Our target was an FeS cluster biogenesis domain-containing protein from Bacteriovoracales: MENQSDNAQQSEHYNIDRSQVVLPQLTFTQVAQDQLNLMLENDFTLQGKYLRILISGKGCEGFKYSIGFHNLNDDDFLIPVPCMDIEVIIDPFTAFYLGETLIDYQFNYINDEEGFVVTNKQQEEFQGKFWRKDKTKIPPKAEAL

Our starting binder was an antibody Fv: VH: QVQLQESGPGLVKPSETLSLTCTVSGFSLSSSWLHWVRQAPGKGLEWLGVILPRGKTFYNTPFTSRLTISVDTSKNQFSLKLSSVTAADTAVYYCARSKRHAIKHWGQGTLVTVSS VL: EIVLTQSPDFQSVTPKEKVTITCRASQSIDYSLHWYQQKPDQSPKLLIKHARFLESGIPSRFSGSGSGTDFTLTINSLEAEDAATYYCQQDESFPYTFGQGTKLEIK

Modelled complex:
Amino acid sequence: MENQSDNAQQSEHYNIDRSQVVLPQLTFTQVAQDQLNLMLENDFTLQGKYLRILISGKGCEGFKYSIGFHNLNDDDFLIPVPCMDIEVIIDPFTAFYLGETLIDYQFNYINDEEGFVVTNKQQEEFQGKFWRKDKTKIPPKAEAL
Amino acid sequence: QVQLQESGPGLVKPSETLSLTCTVSGFSLSSSWLHWVRQAPGKGLEWLGVILPRGKTFYNTPFTSRLTISVDTSKNQFSLKLSSVTAADTAVYYCARSKRHAIKHWGQGTLVTVSS
Amino acid sequence: EIVLTQSPDFQSVTPKEKVTITCRASQSIDYSLHWYQQKPDQSPKLLIKHARFLESGIPSRFSGSGSGTDFTLTINSLEAEDAATYYCQQDESFPYTFGQGTKLEIK
Repeated sequence: MENQSDNAQQSEHYNIDRSQVVLPQLTFTQVAQDQLNLMLENDFTLQGKYLRILISGKGCEGFKYSIGFHNLNDDDFLIPVPCMDIEVIIDPFTAFYLGETLIDYQFNYINDEEGFVVTNKQQEEFQGKFWRKDKTKIPPKAEAL
Repeated sequence: QVQLQESGPGLVKPSETLSLTCTVSGFSLSSSWLHWVRQAPGKGLEWLGVILPRGKTFYNTPFTSRLTISVDTSKNQFSLKLSSVTAADTAVYYCARSKRHAIKHWGQGTLVTVSS
Repeated sequence: EIVLTQSPDFQSVTPKEKVTITCRASQSIDYSLHWYQQKPDQSPKLLIKHARFLESGIPSRFSGSGSGTDFTLTINSLEAEDAATYYCQQDESFPYTFGQGTKLEIK
């Protein structure tokens, strides 16, 4: 237990002031909606899980994203998607950066891969060490008191 | 405008089969989980079972031998059959719908009385 | 089977007061708990989903909290129209189960 707790404490984005986070606007393409409906129609093992969009990493080109079914966490926002009659969960760190974001499902005909594609319309603003140039892009921290 | 409406006989004799139909509109049966829930007079809600889009069913334990839930997509209907009824099966029966979680859409309910 | 136990079974309440109803699960259900309101001769109505998220169209005086085994529904300023029976329900695992209900009456 003690030897593994150091990995859990290395996250830089917990303890965000949720009241200062503007919720993102999510748009799903028809192809993405169809794929999600197909998954949900026939897989009862997804009961108890929630559709999550997550910043999974960062490279020089900006954030990397993932989308999948996960457990709900204490600090998640829940964002309804009325066109699909579902909800999406997003942690405060990811929610701070997403803004307007498109969720698509694409087949990559070059390498025969397919999957969901998350496109943040402001992605170029997060290239490099963007926080050094604009301190307003650092998530607001919750007061410890 | 999602709608569910129960229909069927309001009186059923003991030992016979209780049969109800739920007619739906405003959503696709192929993308929904379809539930039956009942409530005996003055009592709480009791979940009976669910049918998933491809026909897989899950029934509450006391009803596994007596309950059948089925779907007729051509008629936008799903049905409940409860065999060998007794007075204990007297209740308001609700059909209901969920998609991901929480049962969000409910029919108006229909009272079924089991009496000779 | 997961048993949900509500408390209290019955409560008589003065308008404008704060009301708290609890639901305890016999084993962890994470956040897979939902609250319903049922008025006499009406179908149940979804109020709170996933323990804490208010369903669209439900007044903000309703709120929910909790996870795991202990959950709470709160009505911050009771109104006369809130007289009803309230149920918790879990969908973590089959069979789905409801709590026994909590009846609220207005004095």

Binder residues are labelled VH or VL, and numbering runs sequentially along each chain. Every structure and change in binding that follows was computed, and none was measured.

Let's begin with the site. The VH loops met a helical stretch of the target carrying Asn37, Glu41, Asn42, Phe44 and Gln47, and reached across to target Asp85. VL faced the target loop from Leu72 to Asp76, along with the strand residues Tyr50, Leu78 and Glu87. Each variant was compared with the best design so far, which I'll call the reference.

## VH Lys99→Arg

VH Lys99, in CDR-H3, hydrogen-bonded to target Asn37 and the backbone of Met84. In simulations of the complex, the Lys99→Arg variant was predicted to bind more favorably than the starting design, and it became the reference. Arginine kept those bonds and also lay against target Asp85 and Ile86. Its longer, broader side chain probably filled this acidic spot better while preserving the positive charge.

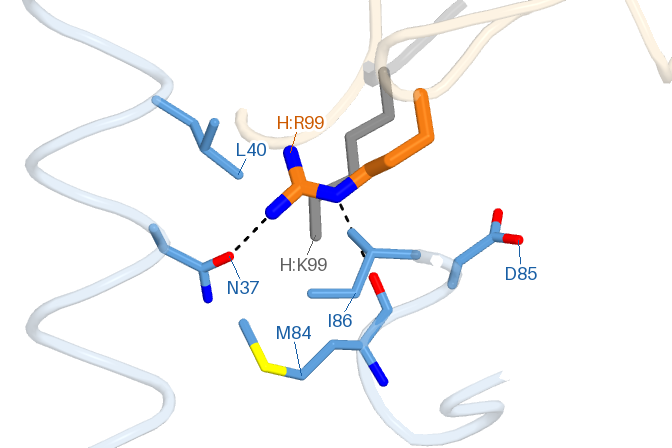
VH Lys99→Arg near target Asn37, Met84, Asp85 and Ile86, with the old side chain gray, the new one orange and target residues blue. Dashes in these pictures mark polar contacts in a single prediction; the discussion ignores those that don't recur across predictions.

## VL Phe53→Arg

Over in CDR-L2, VL Phe53 rested on target Leu72 and Leu78. Variant Phe53→Arg was predicted to be strongly affinity-lowering. The complex could not be modelled reliably, so there were no new contacts to read. A charged side chain was plausibly a poor partner for those leucines, despite the acidic residues nearby.

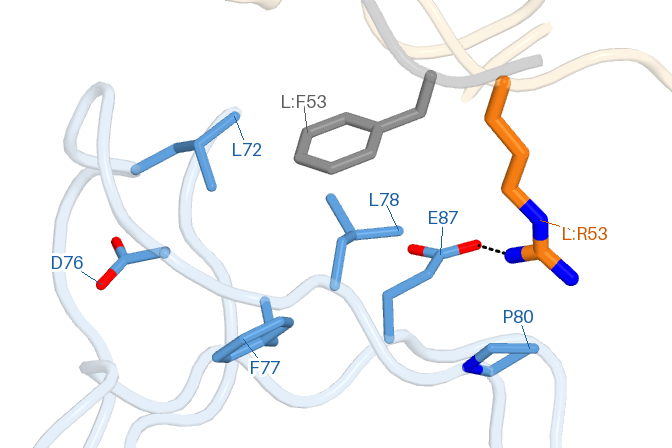
VL Phe53→Arg with target Leu72, Asp76, Leu78 and Glu87.

## VL Arg52→Ala

Next door, VL Arg52 hydrogen-bonded to the target backbone at Asn73, Asp74 and Asp76, and leaned on Asp74. With Arg52→Ala in place, the target was predicted to be engaged far worse than by the reference. No trustworthy binding arrangement emerged. Alanine has neither arginine's reach nor its side-chain hydrogen-bond donors, so the substitution likely removed an anchor on this loop.

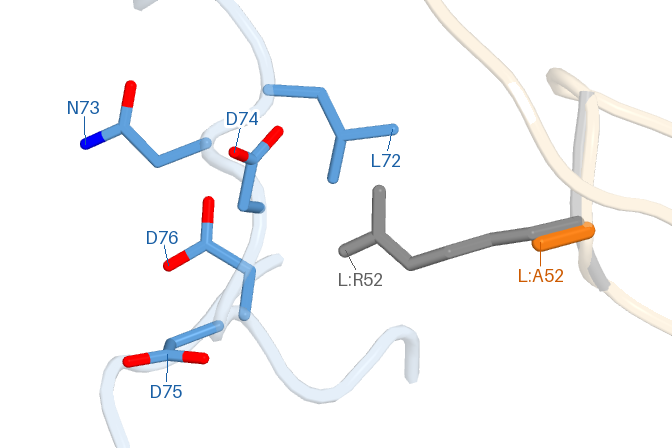
VL Arg52→Ala beside the target loop from Leu72 to Asp76.

## VL Tyr31→Phe

VL Tyr31, in CDR-L1, lay along target Leu72, Asn73 and Asp74, with a hydrogen bond to Asp74. As a result of Tyr31→Phe, predicted affinity was neither appreciably gained nor lost, and the reference kept its tyrosine. Phenylalanine still touched target Leu72 and Asp74 but made no hydrogen bond, suggesting that the hydroxyl contributed little overall.

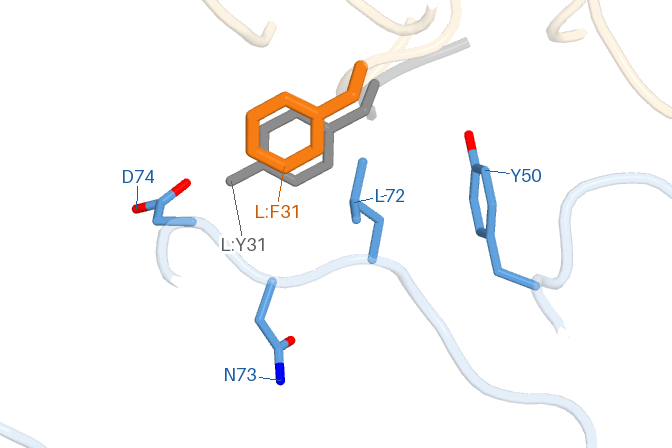
VL Tyr31→Phe with target Tyr50, Leu72, Asn73 and Asp74.

## VH Arg54→Lys

In CDR-H2, VH Arg54 sat against target Asn42 and hydrogen-bonded to it. With Arg54→Lys, the binder's modelled hold on the target was essentially unchanged, so arginine stayed. Lysine also bonded to target Asn42, and one long, positive donor apparently served about as well as the other.

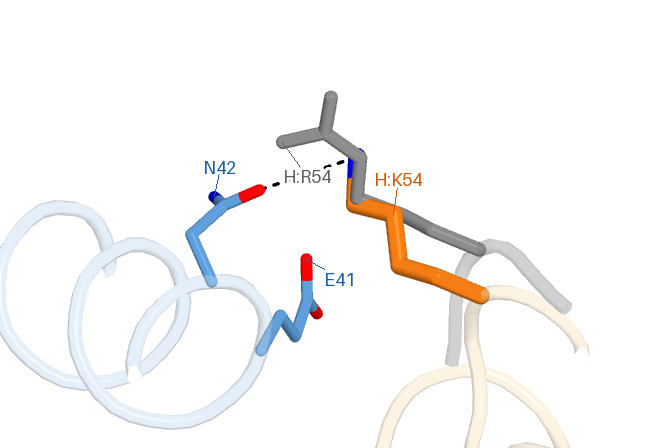
VH Arg54→Lys beside target Glu41 and Asn42.

## VH Trp33→Asn

VH Trp33, in CDR-H1, laid its large ring against target Phe44 and Gln47. Introduced into this binder, Trp33→Asn was a predicted improvement for binding, and it was carried forward.

Asparagine traded that packing for a hydrogen bond to target Gln47, and the surroundings shifted. VH Arg54 gained a salt bridge to target Glu41, and VH Lys56 met target Phe44. Meanwhile, VL Phe94 and VL Tyr96 lost interactions with target Gln47, and VH Arg100 stopped packing against target Leu46. A small amide may suit the target's glutamine better, though the benefit could also have come from the wider rearrangement.

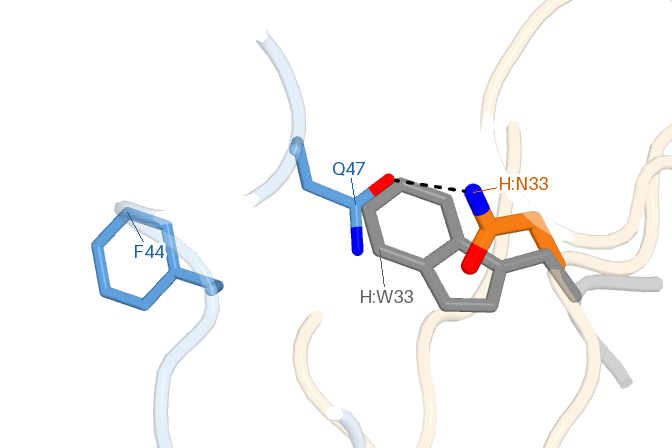
VH Trp33→Asn with target Phe44 and Gln47.

## VL Phe53→His

Now back to VL Phe53, the ring on target Leu72 and Leu78. In simulations, the Phe53→His variant was predicted to bind far less favorably than the reference. Its placement on the target was too uncertain to interpret. Histidine is aromatic but smaller and more polar, so a ring alone seemed insufficient for this hydrophobic patch.

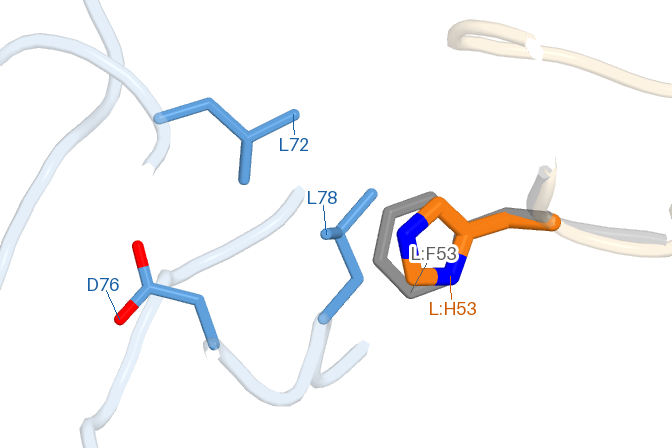
VL Phe53→His near target Leu72, Asp76 and Leu78.

## VH Ser31→His

VH Ser31, in CDR-H1, only grazed target Glu41. Variant Ser31→His was computed to be affinity-enhancing and became the reference. Histidine reached target Asn37 and Glu41 and hydrogen-bonded to the glutamate, while VH Arg54 gave up its salt bridge there and settled against target Asn42. The larger side chain probably bridged a gap that serine had left open.

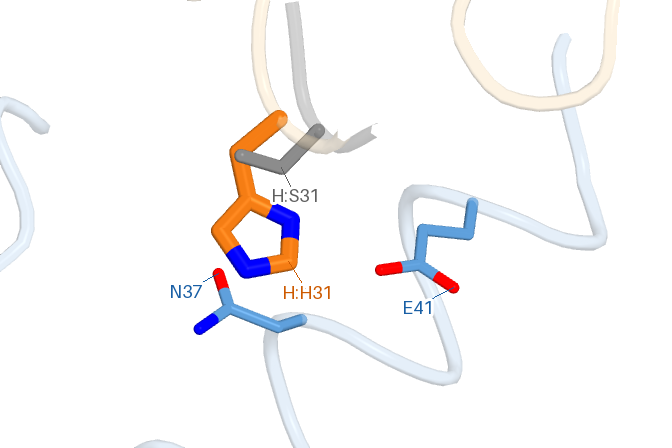
VH Ser31→His with target Asn37 and Glu41.

## VL Lys49→Asn

VL Lys49, a framework residue, formed a salt bridge with target Glu87. With Lys49→Asn in place, modelled engagement of the target was far worse than with the reference. There was no dependable structure to inspect, but a short, neutral asparagine could not have supplied that charge pairing, which likely contributed.

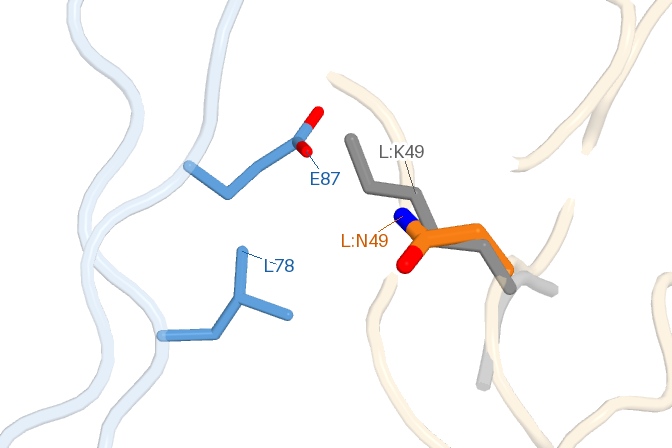
VL Lys49→Asn beside target Leu78 and Glu87.

## VL Lys49→Leu

The same VL lysine, still paired with target Glu87 in the reference, was then exchanged for a hydrophobic residue. As a result of Lys49→Leu, predicted affinity was lost, though less severely than with asparagine. Leucine touched target Leu78, but the salt bridge was gone, and VH Phe58 and VL Tyr31 lost contacts too. Hydrophobic packing may have partly compensated for the missing charge.

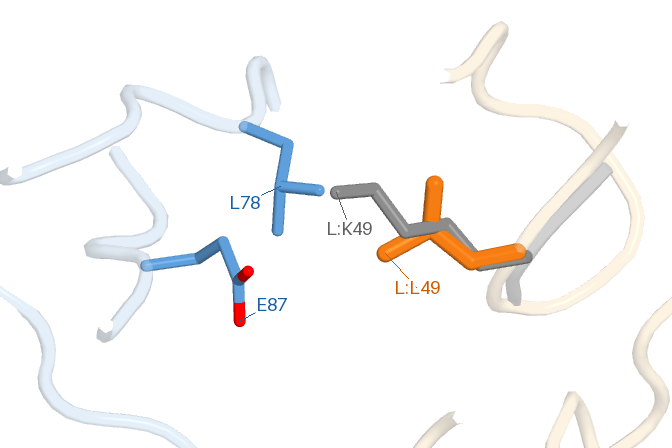
VL Lys49→Leu beside target Leu78 and Glu87.

## VH Lys56→Ile + VL Tyr96→Arg

VH Lys56, in CDR-H2, leaned on target Phe44, while VL Tyr96, in CDR-L3, by now had no consistent target contact. With Lys56→Ile + Tyr96→Arg, the binder's predicted hold tightened, and both substitutions entered the reference.

The isoleucine stayed against target Phe44, and the arginine just brushed target Gln47. A hydrophobic side chain may suit the phenyl ring, and the arginine may have maintained attraction to an acidic target. Neither substitution was tried alone, so we cannot assign the credit.

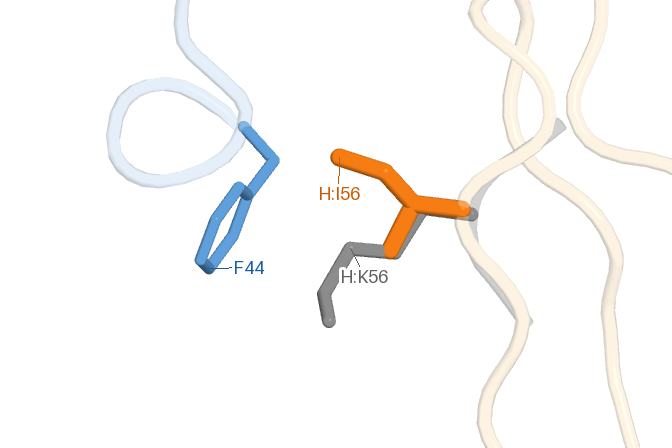
VH Lys56→Ile next to target Phe44.

## VH Ser30→His + VL Phe53→Leu

VH Ser30, in CDR-H1, hardly reached target Glu41, and VL Phe53 still covered target Leu72 and Leu78. Introduced together, Ser30→His + Phe53→Leu were a large setback for predicted binding. The histidine remained at the fringe of target Glu41, while the leucine touched target Leu78 and Glu87 but no longer Leu72. VL Arg52 also lost its packing against target Asp74. Losing the phenyl ring would fit the earlier results at VL position 53, although this pair did not isolate the cause.

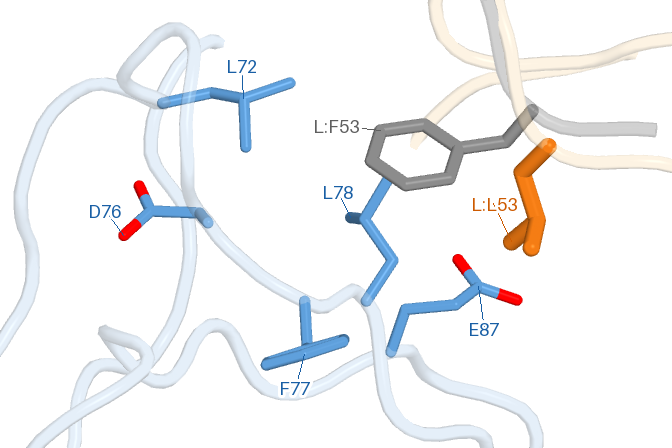
VL Phe53→Leu with target Leu72, Leu78 and Glu87.

## VH Arg54→His

By this point, VH Arg54 lay against target Glu41 and hydrogen-bonded to Asn42. In the simulated complex, the Arg54→His variant was predicted to bind less favorably than the reference. Histidine touched both target residues and bonded to the backbone of Glu41 instead, while VH Phe58 lost contact with target Phe44. Since lysine had been tolerated earlier, reach, positive charge or the bond to target Asn42 may have been what mattered.

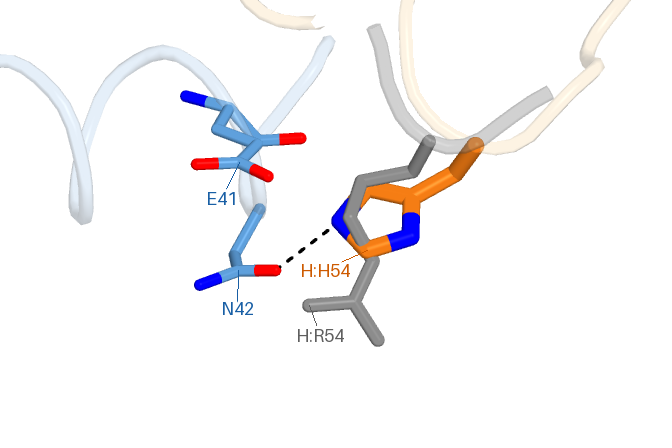
VH Arg54→His beside target Glu41 and Asn42.

## VH Ile56→Val

VH Ile56 rested against target Phe44, and valine shortened it by one carbon. Variant Ile56→Val was predicted to be roughly affinity-preserving, and isoleucine was retained. Valine made no persistent target contact, which suggests that this particular contact with Phe44 was worth little.

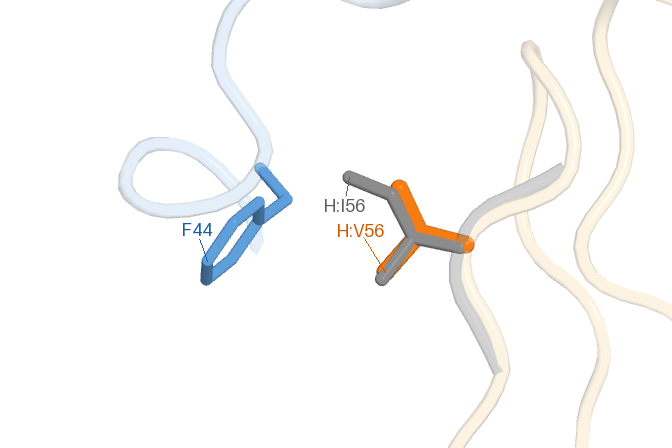
VH Ile56→Val next to target Phe44.

## The resulting design and its lessons

The best design overall carried VH Ser31→His + Trp33→Asn + Lys56→Ile + Lys99→Arg, together with VL Tyr96→Arg: VH: QVQLQESGPGLVKPSETLSLTCTVSGFSLSHSNLHWVRQAPGKGLEWLGVILPRGITFYNTPFTSRLTISVDTSKNQFSLKLSSVTAADTAVYYCARSRRHAIKHWGQGTLVTVSS VL: EIVLTQSPDFQSVTPKEKVTITCRASQSIDYSLHWYQQKPDQSPKLLIKHARFLESGIPSRFSGSGSGTDFTLTINSLEAEDAATYYCQQDESFPRTFGQGTKLEIK

It was predicted to bind far better than the start, and its interface was modelled with confidence.

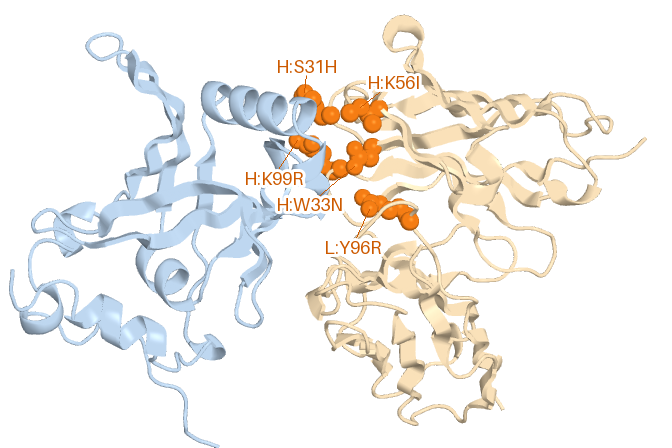
The whole final complex, with the target pale blue, the binder pale orange and side chains that differ from the start as orange spheres.

So what did this target want? On VL, the predictions favored phenylalanine at 53 over the target's leucines, arginine at 52 to bond with the target's loop backbone, and lysine at 49 opposite target Glu87. Either tyrosine or phenylalanine served at VL position 31.

On VH, they favored arginine at 99 beside target Asp85, histidine at 31 reaching target Glu41, asparagine at 33 facing target Gln47, and a long, positive side chain at 54. VH Ile56 and VL Arg96 were favored as a pair, with valine tolerated in place of the isoleucine. VH Arg97, Arg100 and His101 and VL His50 also made polar contacts, but were never varied.

The changes to avoid, according to these predictions, were trimming VL Arg52 to alanine, neutralizing VL Lys49, putting histidine at VH position 54, and giving up VL Phe53 for a charged or polar side chain, or probably even a smaller hydrophobic one.